The starting design was a helical minibinder of 91 residues, set against a bacterial DUF2442 domain-containing protein mainly through its second and third helices. Nothing was tested at the bench: all structures and effects on binding are model predictions.

Target sequence: MLTEGAVINVVGAEYLHNYMLKVSFSDGAARVIDFGAFLSKSFHPQIRRYLDKSKFITFSVENGDLVWGECDLCFPVADLYENNIC

Starting design: SKRRYFMNEEELERWAKWLRKNIINILEEADSESEEEVIAQLVDVVQMLFGRPAGLTREEIREIVREEVRKKLSPEEIAEAIVKRILEILQ

This is the structural model for those sequences.
Amino acid sequence: MLTEGAVINVVGAEYLHNYMLKVSFSDGAARVIDFGAFLSKSFHPQIRRYLDKSKFITFSVENGDLVWGECDLCFPVADLYENNIC
Amino acid sequence: SKRRYFMNEEELERWAKWLRKNIINILEEADSESEEEVIAQLVDVVQMLFGRPAGLTREEIREIVREEVRKKLSPEEIAEAIVKRILEILQ
């Protein structure tokens, strides 16, 4: 449906530093997103594991989504686009 | 001006599958954890995957999760019930 909403996909992600990624979207936009607060506030060990930066940098873009592992950590594109993670 | 964003049918299917998988994993790993710890982990996952798009507060998510967990059904049945309720709220 093309009336009120648009389909936006993640097309790329670049690690910056700490828990910050520059996320690029299919409409040409990009956002710098800080995942640190989300990770540190979680009660779920499989989410908290990504406080280890060597694990954090293993993100990938799959089917238009930014994911870690088998969606151990993943976020709706709308939340990334609106920077509702920080 | 900014266009409204939503989850399309393919996205909803992927995210529902991911939510179901995460719920099952938490419930299957819960043998030594209290009900409260299990509920907190489930709330975190629901919030991560669907919280803001669904317009649910953390407490609303907790109530949905608690109700289904207390039915003492299989992990798969609990996961399906939670996913169904979340998708109904989205539309």
């Amino acid at each position: 449906m093309l009336t009120e909403g648009a389909v936006i996909n993640v097309v790329g992600a670049e690690y910056l530093h700490n828990y910050m990624l520059k996320v690029s979207f299919s409409d040409g936009a990009a956002r710098v997103i800080d995942f640190g607060a989300f990770l540190s506030k979680s009660f779920h060990p499989q989410i908290r594991r990504y406080l280890d930066k060597s694990k954090f940098i293993t993100f990938s873009v799959e089917n238009g989504d930014l994911v870690w592992g088998e969606c151990d950590l993943c976020f709706p594109v709308a939340d990334l686009y609106e920077n509702n993670i920080c | 001006s900014k266009r409204r964003y939503f989850m399309n049918e393919e996205e909803l299917e992927r995210w529902a599958k991911w939510l179901r998988k995460n719920i099952i994993n938490i419930l299957e790993e819960a043998d030594s954890e209290s009900e409260e710890e299990v509920i907190a982990q489930l709330v975190d996952v629901v919030q991560m995957l669907f919280g803001r798009p669904a317009g649910l507060t953390r407490e609303e998510i907790r109530e949905i999760v608690r109700e289904e967990v207390r039915k003492k059904l299989s992990p798969e049945e609990i996961a399906e019930a939670i996913v169904k309720r979340i998708l109904e709220i989205l539309q």

On binder helix 2, Trp15 and Trp18 lay around target Cys74, and Arg14 formed a salt bridge with target Asp65. On helix 3, Asp44 hydrogen-bonded to the target loop spanning Ser42 to His44, while Met48 sat in a hydrophobic patch that included target Phe38, Ile47, Leu73 and Phe75.

The first variant, p.Arg14Tyr + p.Asp44Ser, was predicted to bind far worse. It replaced both the salt-bridging arginine and the loop-binding aspartate, and the binder could no longer be placed reliably on the target. Either change could have been responsible. The starting sequence remained the working design.

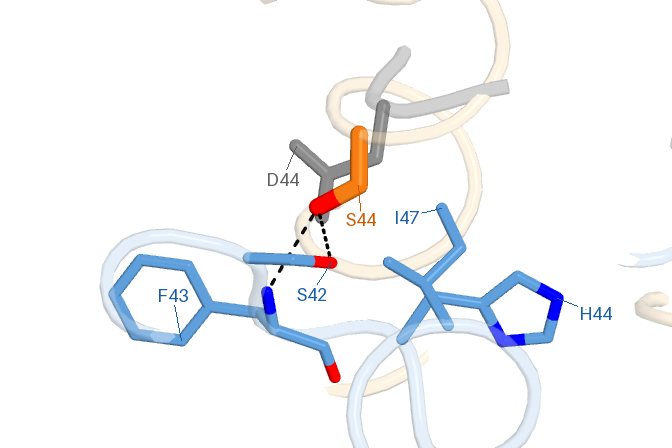
The p.Asp44Ser change beside target Ser42, Phe43 and His44, with the old side chain gray, the new one orange and target residues blue. Here and below, any dashes link polar atoms that lie close in one sampled model; the text goes by what most predictions agree on, which may be fewer bonds.

With p.Trp15His in helix 2, predicted affinity was much higher. The smaller, more polar ring kept tryptophan's contacts with target Cys74, Phe75 and Pro76, and binder Glu11 gained a hydrogen bond to the backbone of target Val77. Histidine may have let the helix settle more comfortably, though the contacts hardly explain so large a gain. This became the working design.

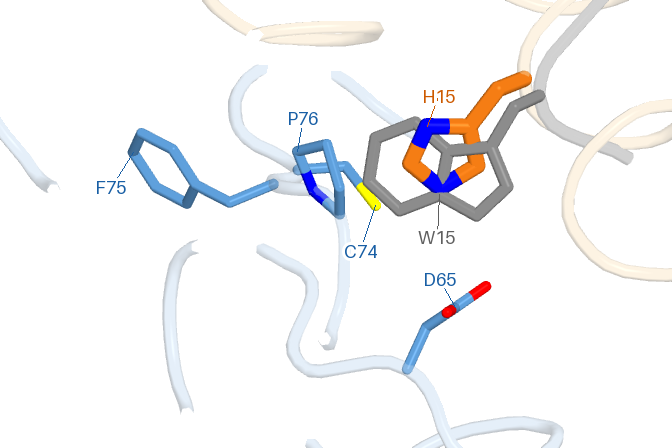
The p.Trp15His change with target Asp65, Cys74, Phe75 and Pro76.

One helical turn away, p.Glu11Arg was predicted to strengthen binding. Glutamate had held a negative charge close to target Asp65. Arginine made a salt bridge there instead, and hydrogen-bonded to target Asn9 and the backbones of Ile8 and Gly64. The binder shifted, pairing its Tyr5 backbone with that of target Ile8 and giving up packing on target Pro76. Relief of charge repulsion probably contributed, and the change was kept.

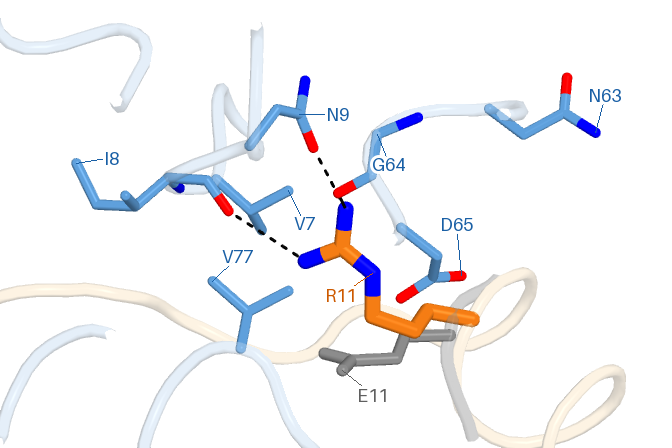
The p.Glu11Arg change among target Ile8, Asn9, Gly64 and Asp65.

Farther along helix 2, p.Asn22Arg was predicted to impair binding and was dropped. Asparagine had hydrogen-bonded to the backbone of target Cys71. Arginine kept that bond and also reached target Asp72 and His44. The added contacts do not explain the loss, although confining a long, charged side chain may have cost more than it returned.

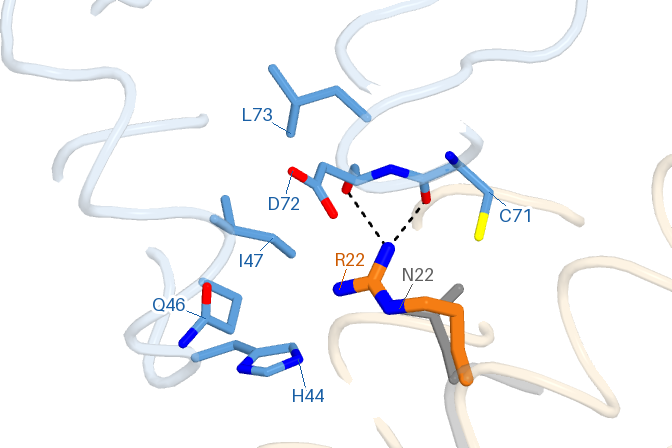
The p.Asn22Arg change near target His44, Cys71 and Asp72.

Predicted affinity was far lower with p.Asp44Tyr in helix 3. Tyrosine rested against target Phe38 and Ser42 but lost aspartate's hydrogen bonds to Ser42 and the backbones of Phe43 and His44. A compact carboxylate can accept hydrogen bonds from a tight loop, and a bulky ring apparently could not substitute. Aspartate stayed.

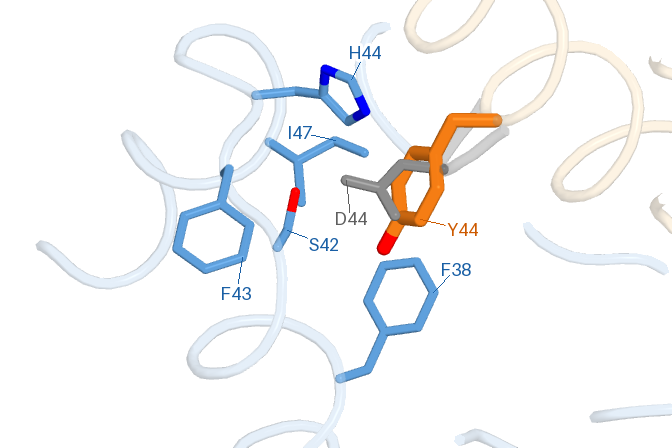
The p.Asp44Tyr change with target Phe38, Ser42, Phe43 and His44.

In the loop after helix 3, p.Phe50Asn was predicted to weaken binding and was set aside. Both side chains only grazed target Pro76, so direct contact says little. Some distant packing disappeared, including binder Arg4 against target Tyr81, suggesting that phenylalanine may support the binder's shape or orientation.

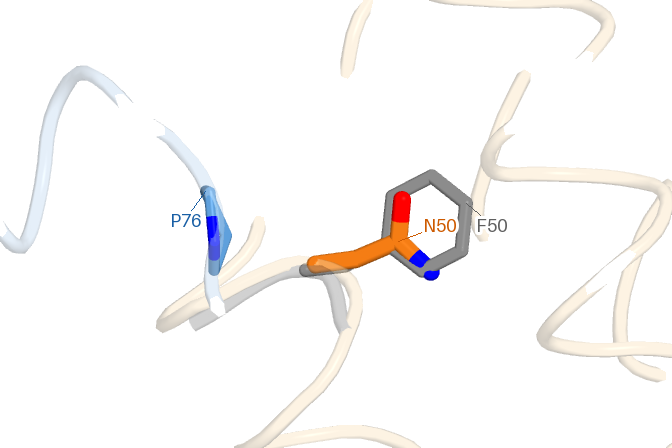
The p.Phe50Asn change beside target Pro76.

The variant p.Arg52Pro + p.Pro53Tyr, in the same loop, was predicted to bind better. Neither position had a lasting target contact in the working design. Now Pro52 lay against target Asp79 and Asn84, while Tyr53 covered target Pro76 and Ala78 and hydrogen-bonded through its backbone to Asp79. Proline restricts a loop and tyrosine offers a broad packing surface, so either or both may have helped. The pair was carried forward.

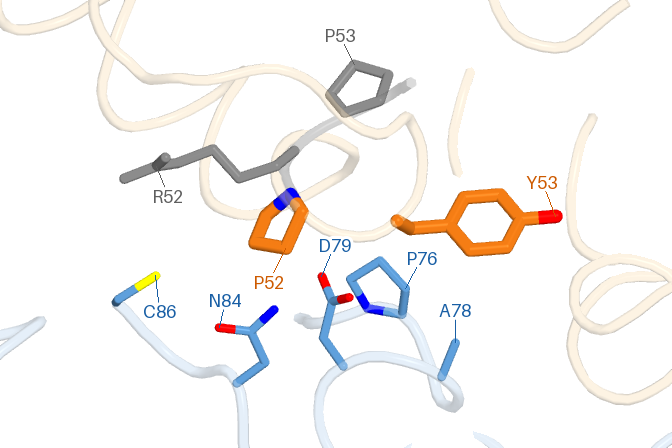
The p.Arg52Pro + p.Pro53Tyr changes near target Pro76, Ala78, Asp79 and Asn84, with the earlier binder overlaid on the new pose.

Predicted binding was essentially unchanged by p.Glu29Thr in helix 2. Neither side chain engaged the target consistently, and the change was not adopted.

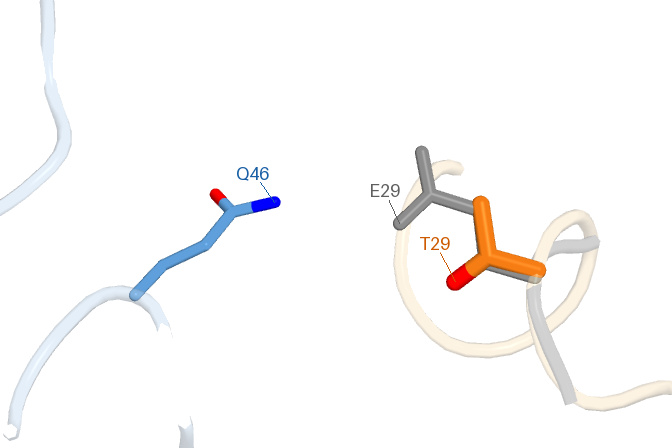
The p.Glu29Thr change with target Gln46.

Back on helix 3, p.Asp44Phe was predicted to impair binding severely. Phenylalanine touched target Phe38, His44 and Ile47, but its side chain could make none of aspartate's hydrogen bonds. As with tyrosine, packing seemed a poor exchange for polar bonds to the loop, and the working design kept Asp44.

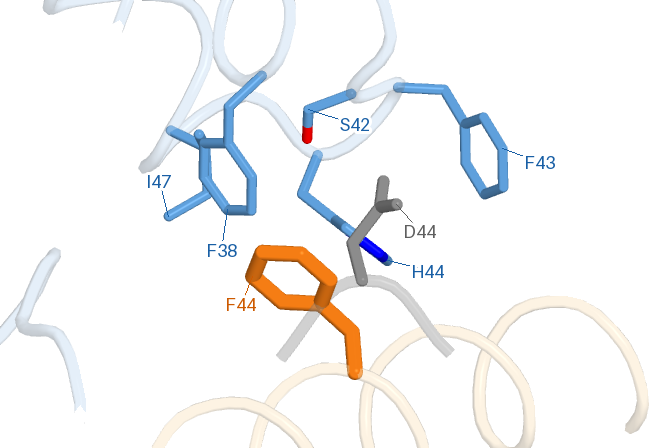
The p.Asp44Phe change among target Phe38, Ser42, His44 and Ile47.

The helix 2 variant p.Asn22Gln left predicted affinity about level and was not retained. Asparagine by now only brushed target Cys71, whereas glutamine hydrogen-bonded to the backbones of Cys71 and Asp72. Arginine had made those bonds too, so they appear to offer little, perhaps because they merely replace bonds to water.

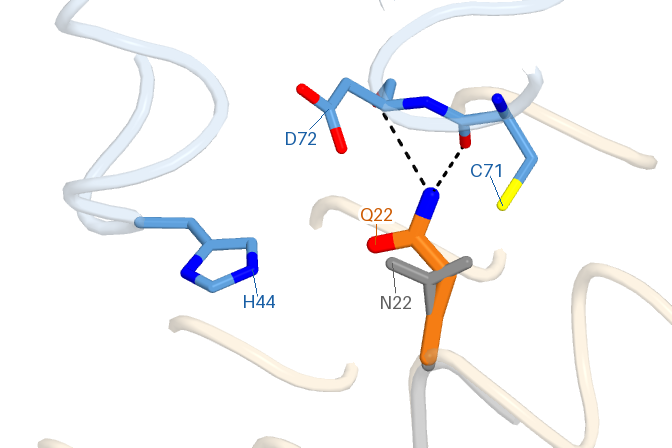
The p.Asn22Gln change near target His44, Cys71 and Asp72.

With p.Arg14Asn, also in helix 2, the design was predicted to bind about as well as before. The shorter side chain lost the salt bridge to target Asp65 and a hydrogen bond to the backbone of target Asn63. Binder Arg11 still engaged Asp65, which may have made Arg14 dispensable. The working design stayed as it was.

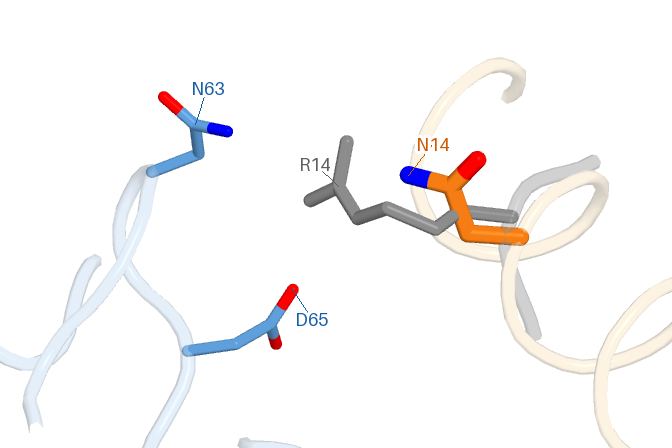
The p.Arg14Asn change with target Asn63 and Asp65.

On helix 3, p.Gln47Phe made no appreciable difference to predicted binding and was left behind. Phenylalanine kept glutamine's packing against target Cys86 but lost the hydrogen bond to its backbone, suggesting that this bond was not essential.

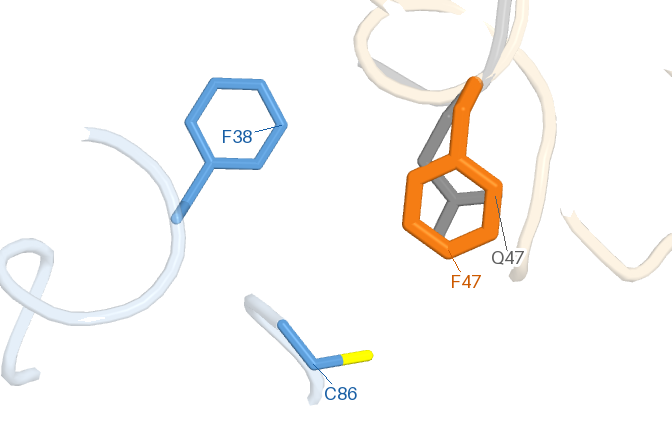
The p.Gln47Phe change beside target Phe38 and Cys86.

Predicted affinity held steady with p.Arg11Gln + p.Trp18Arg in helix 2. Gln11 kept only the hydrogen bond to the backbone of target Ile8. Arg18 lost tryptophan's contact with target Val67, stayed against Cys71 and Cys74, and formed its own salt bridge to Asp65. One change may have compensated for the other, but neither was tried alone or kept.

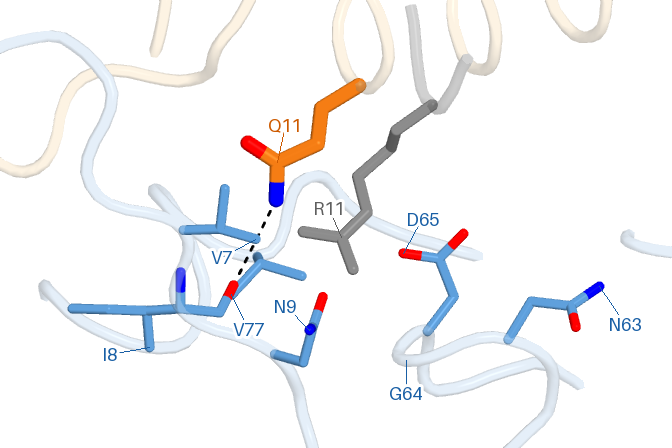
The p.Arg11Gln change among target Ile8, Asn9, Gly64 and Asp65.

The helix 3 pair p.Gln41Arg + p.Asp44Asn was predicted to be roughly neutral and was not taken up. Arg41 retained packing on target His44, adding a hydrogen bond to it and contact with Pro45. Asn44 reproduced aspartate's hydrogen bonds to the target loop. Shape and hydrogen bonding may therefore matter more than charge at position 44, although Arg41 could have masked a cost.

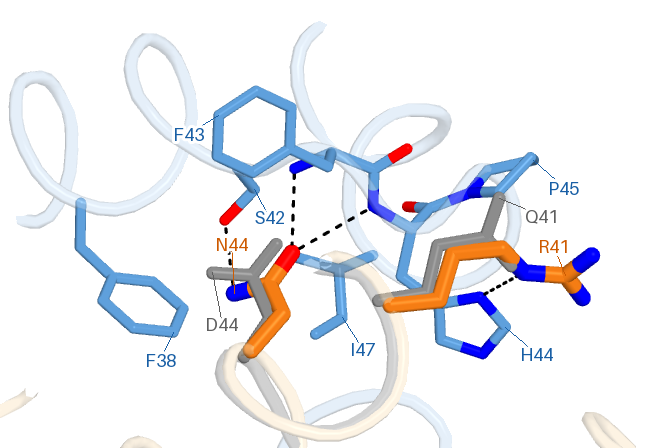
The p.Gln41Arg + p.Asp44Asn changes with target Ser42, Phe43, His44 and Pro45.

Combining p.Arg4Glu + p.Gln47Asp, in helices 1 and 3, scarcely moved predicted affinity. Binder position 4 lost its salt bridge with target Glu4, and position 47 let go of target Cys86. Both contacts had come and gone in other variants and were probably minor. Neither change was kept.

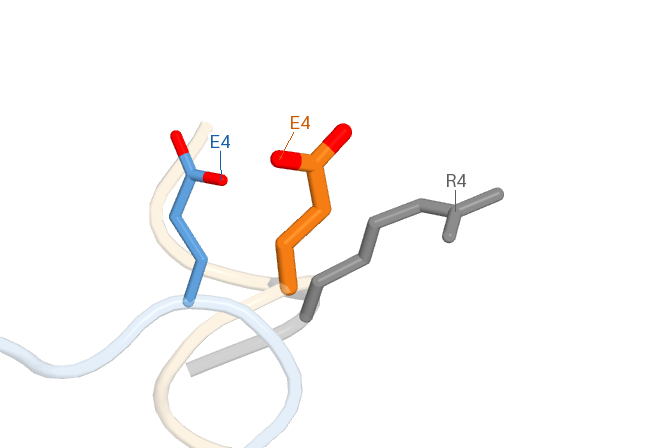
The p.Arg4Glu change beside target Glu4.

In helix 1, p.Lys2Ser was predicted to leave binding much the same. Neither lysine nor serine held a stable target contact, and the working design kept lysine.

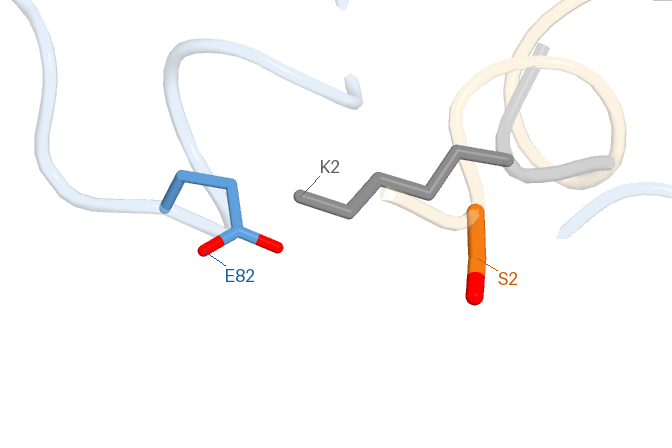
The p.Lys2Ser change with target Glu82.

The best design overall carried p.Glu11Arg + p.Trp15His + p.Arg52Pro + p.Pro53Tyr. It had a confidently modelled interface and was predicted to bind far better than the start.

Final design: SKRRYFMNEERLERHAKWLRKNIINILEEADSESEEEVIAQLVDVVQMLFGPYAGLTREEIREIVREEVRKKLSPEEIAEAIVKRILEILQ

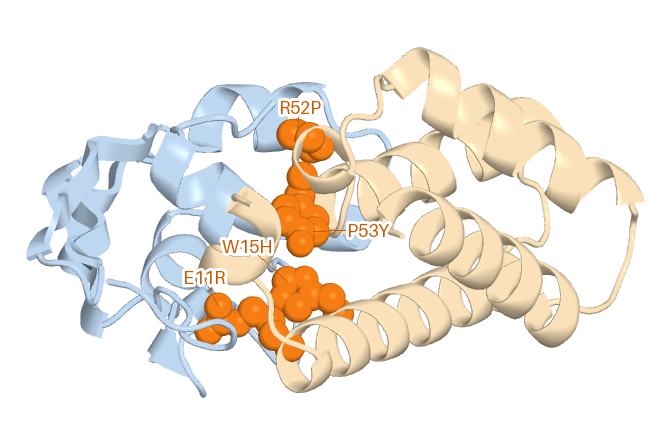
The whole final complex, with the target pale blue, the binder pale orange and side chains that differ from the start as orange spheres.

Against this target, the predictions favor a compact hydrogen-bond acceptor at binder position 44, facing the target's Ser42 to His44 loop: aspartate, or possibly asparagine. Near target Asp65 they favor a positive charge, supplied by Arg11, and histidine over tryptophan at position 15, where it ended up hydrogen-bonded to Asp65. In the binder loop they favor Pro52 with Tyr53, against target Pro76, Ala78, Asp79 and Asn84. Binder Met48 occupied the hydrophobic patch, though no alternative was tried.

The predictions argue against aromatic rings at binder position 44, a negative charge at 11, arginine at 22 and asparagine in place of Phe50. Positions 2, 4, 14, 29 and 47 looked tolerant of the changes tried in the final design, and extra contacts alone were no guarantee of higher predicted affinity.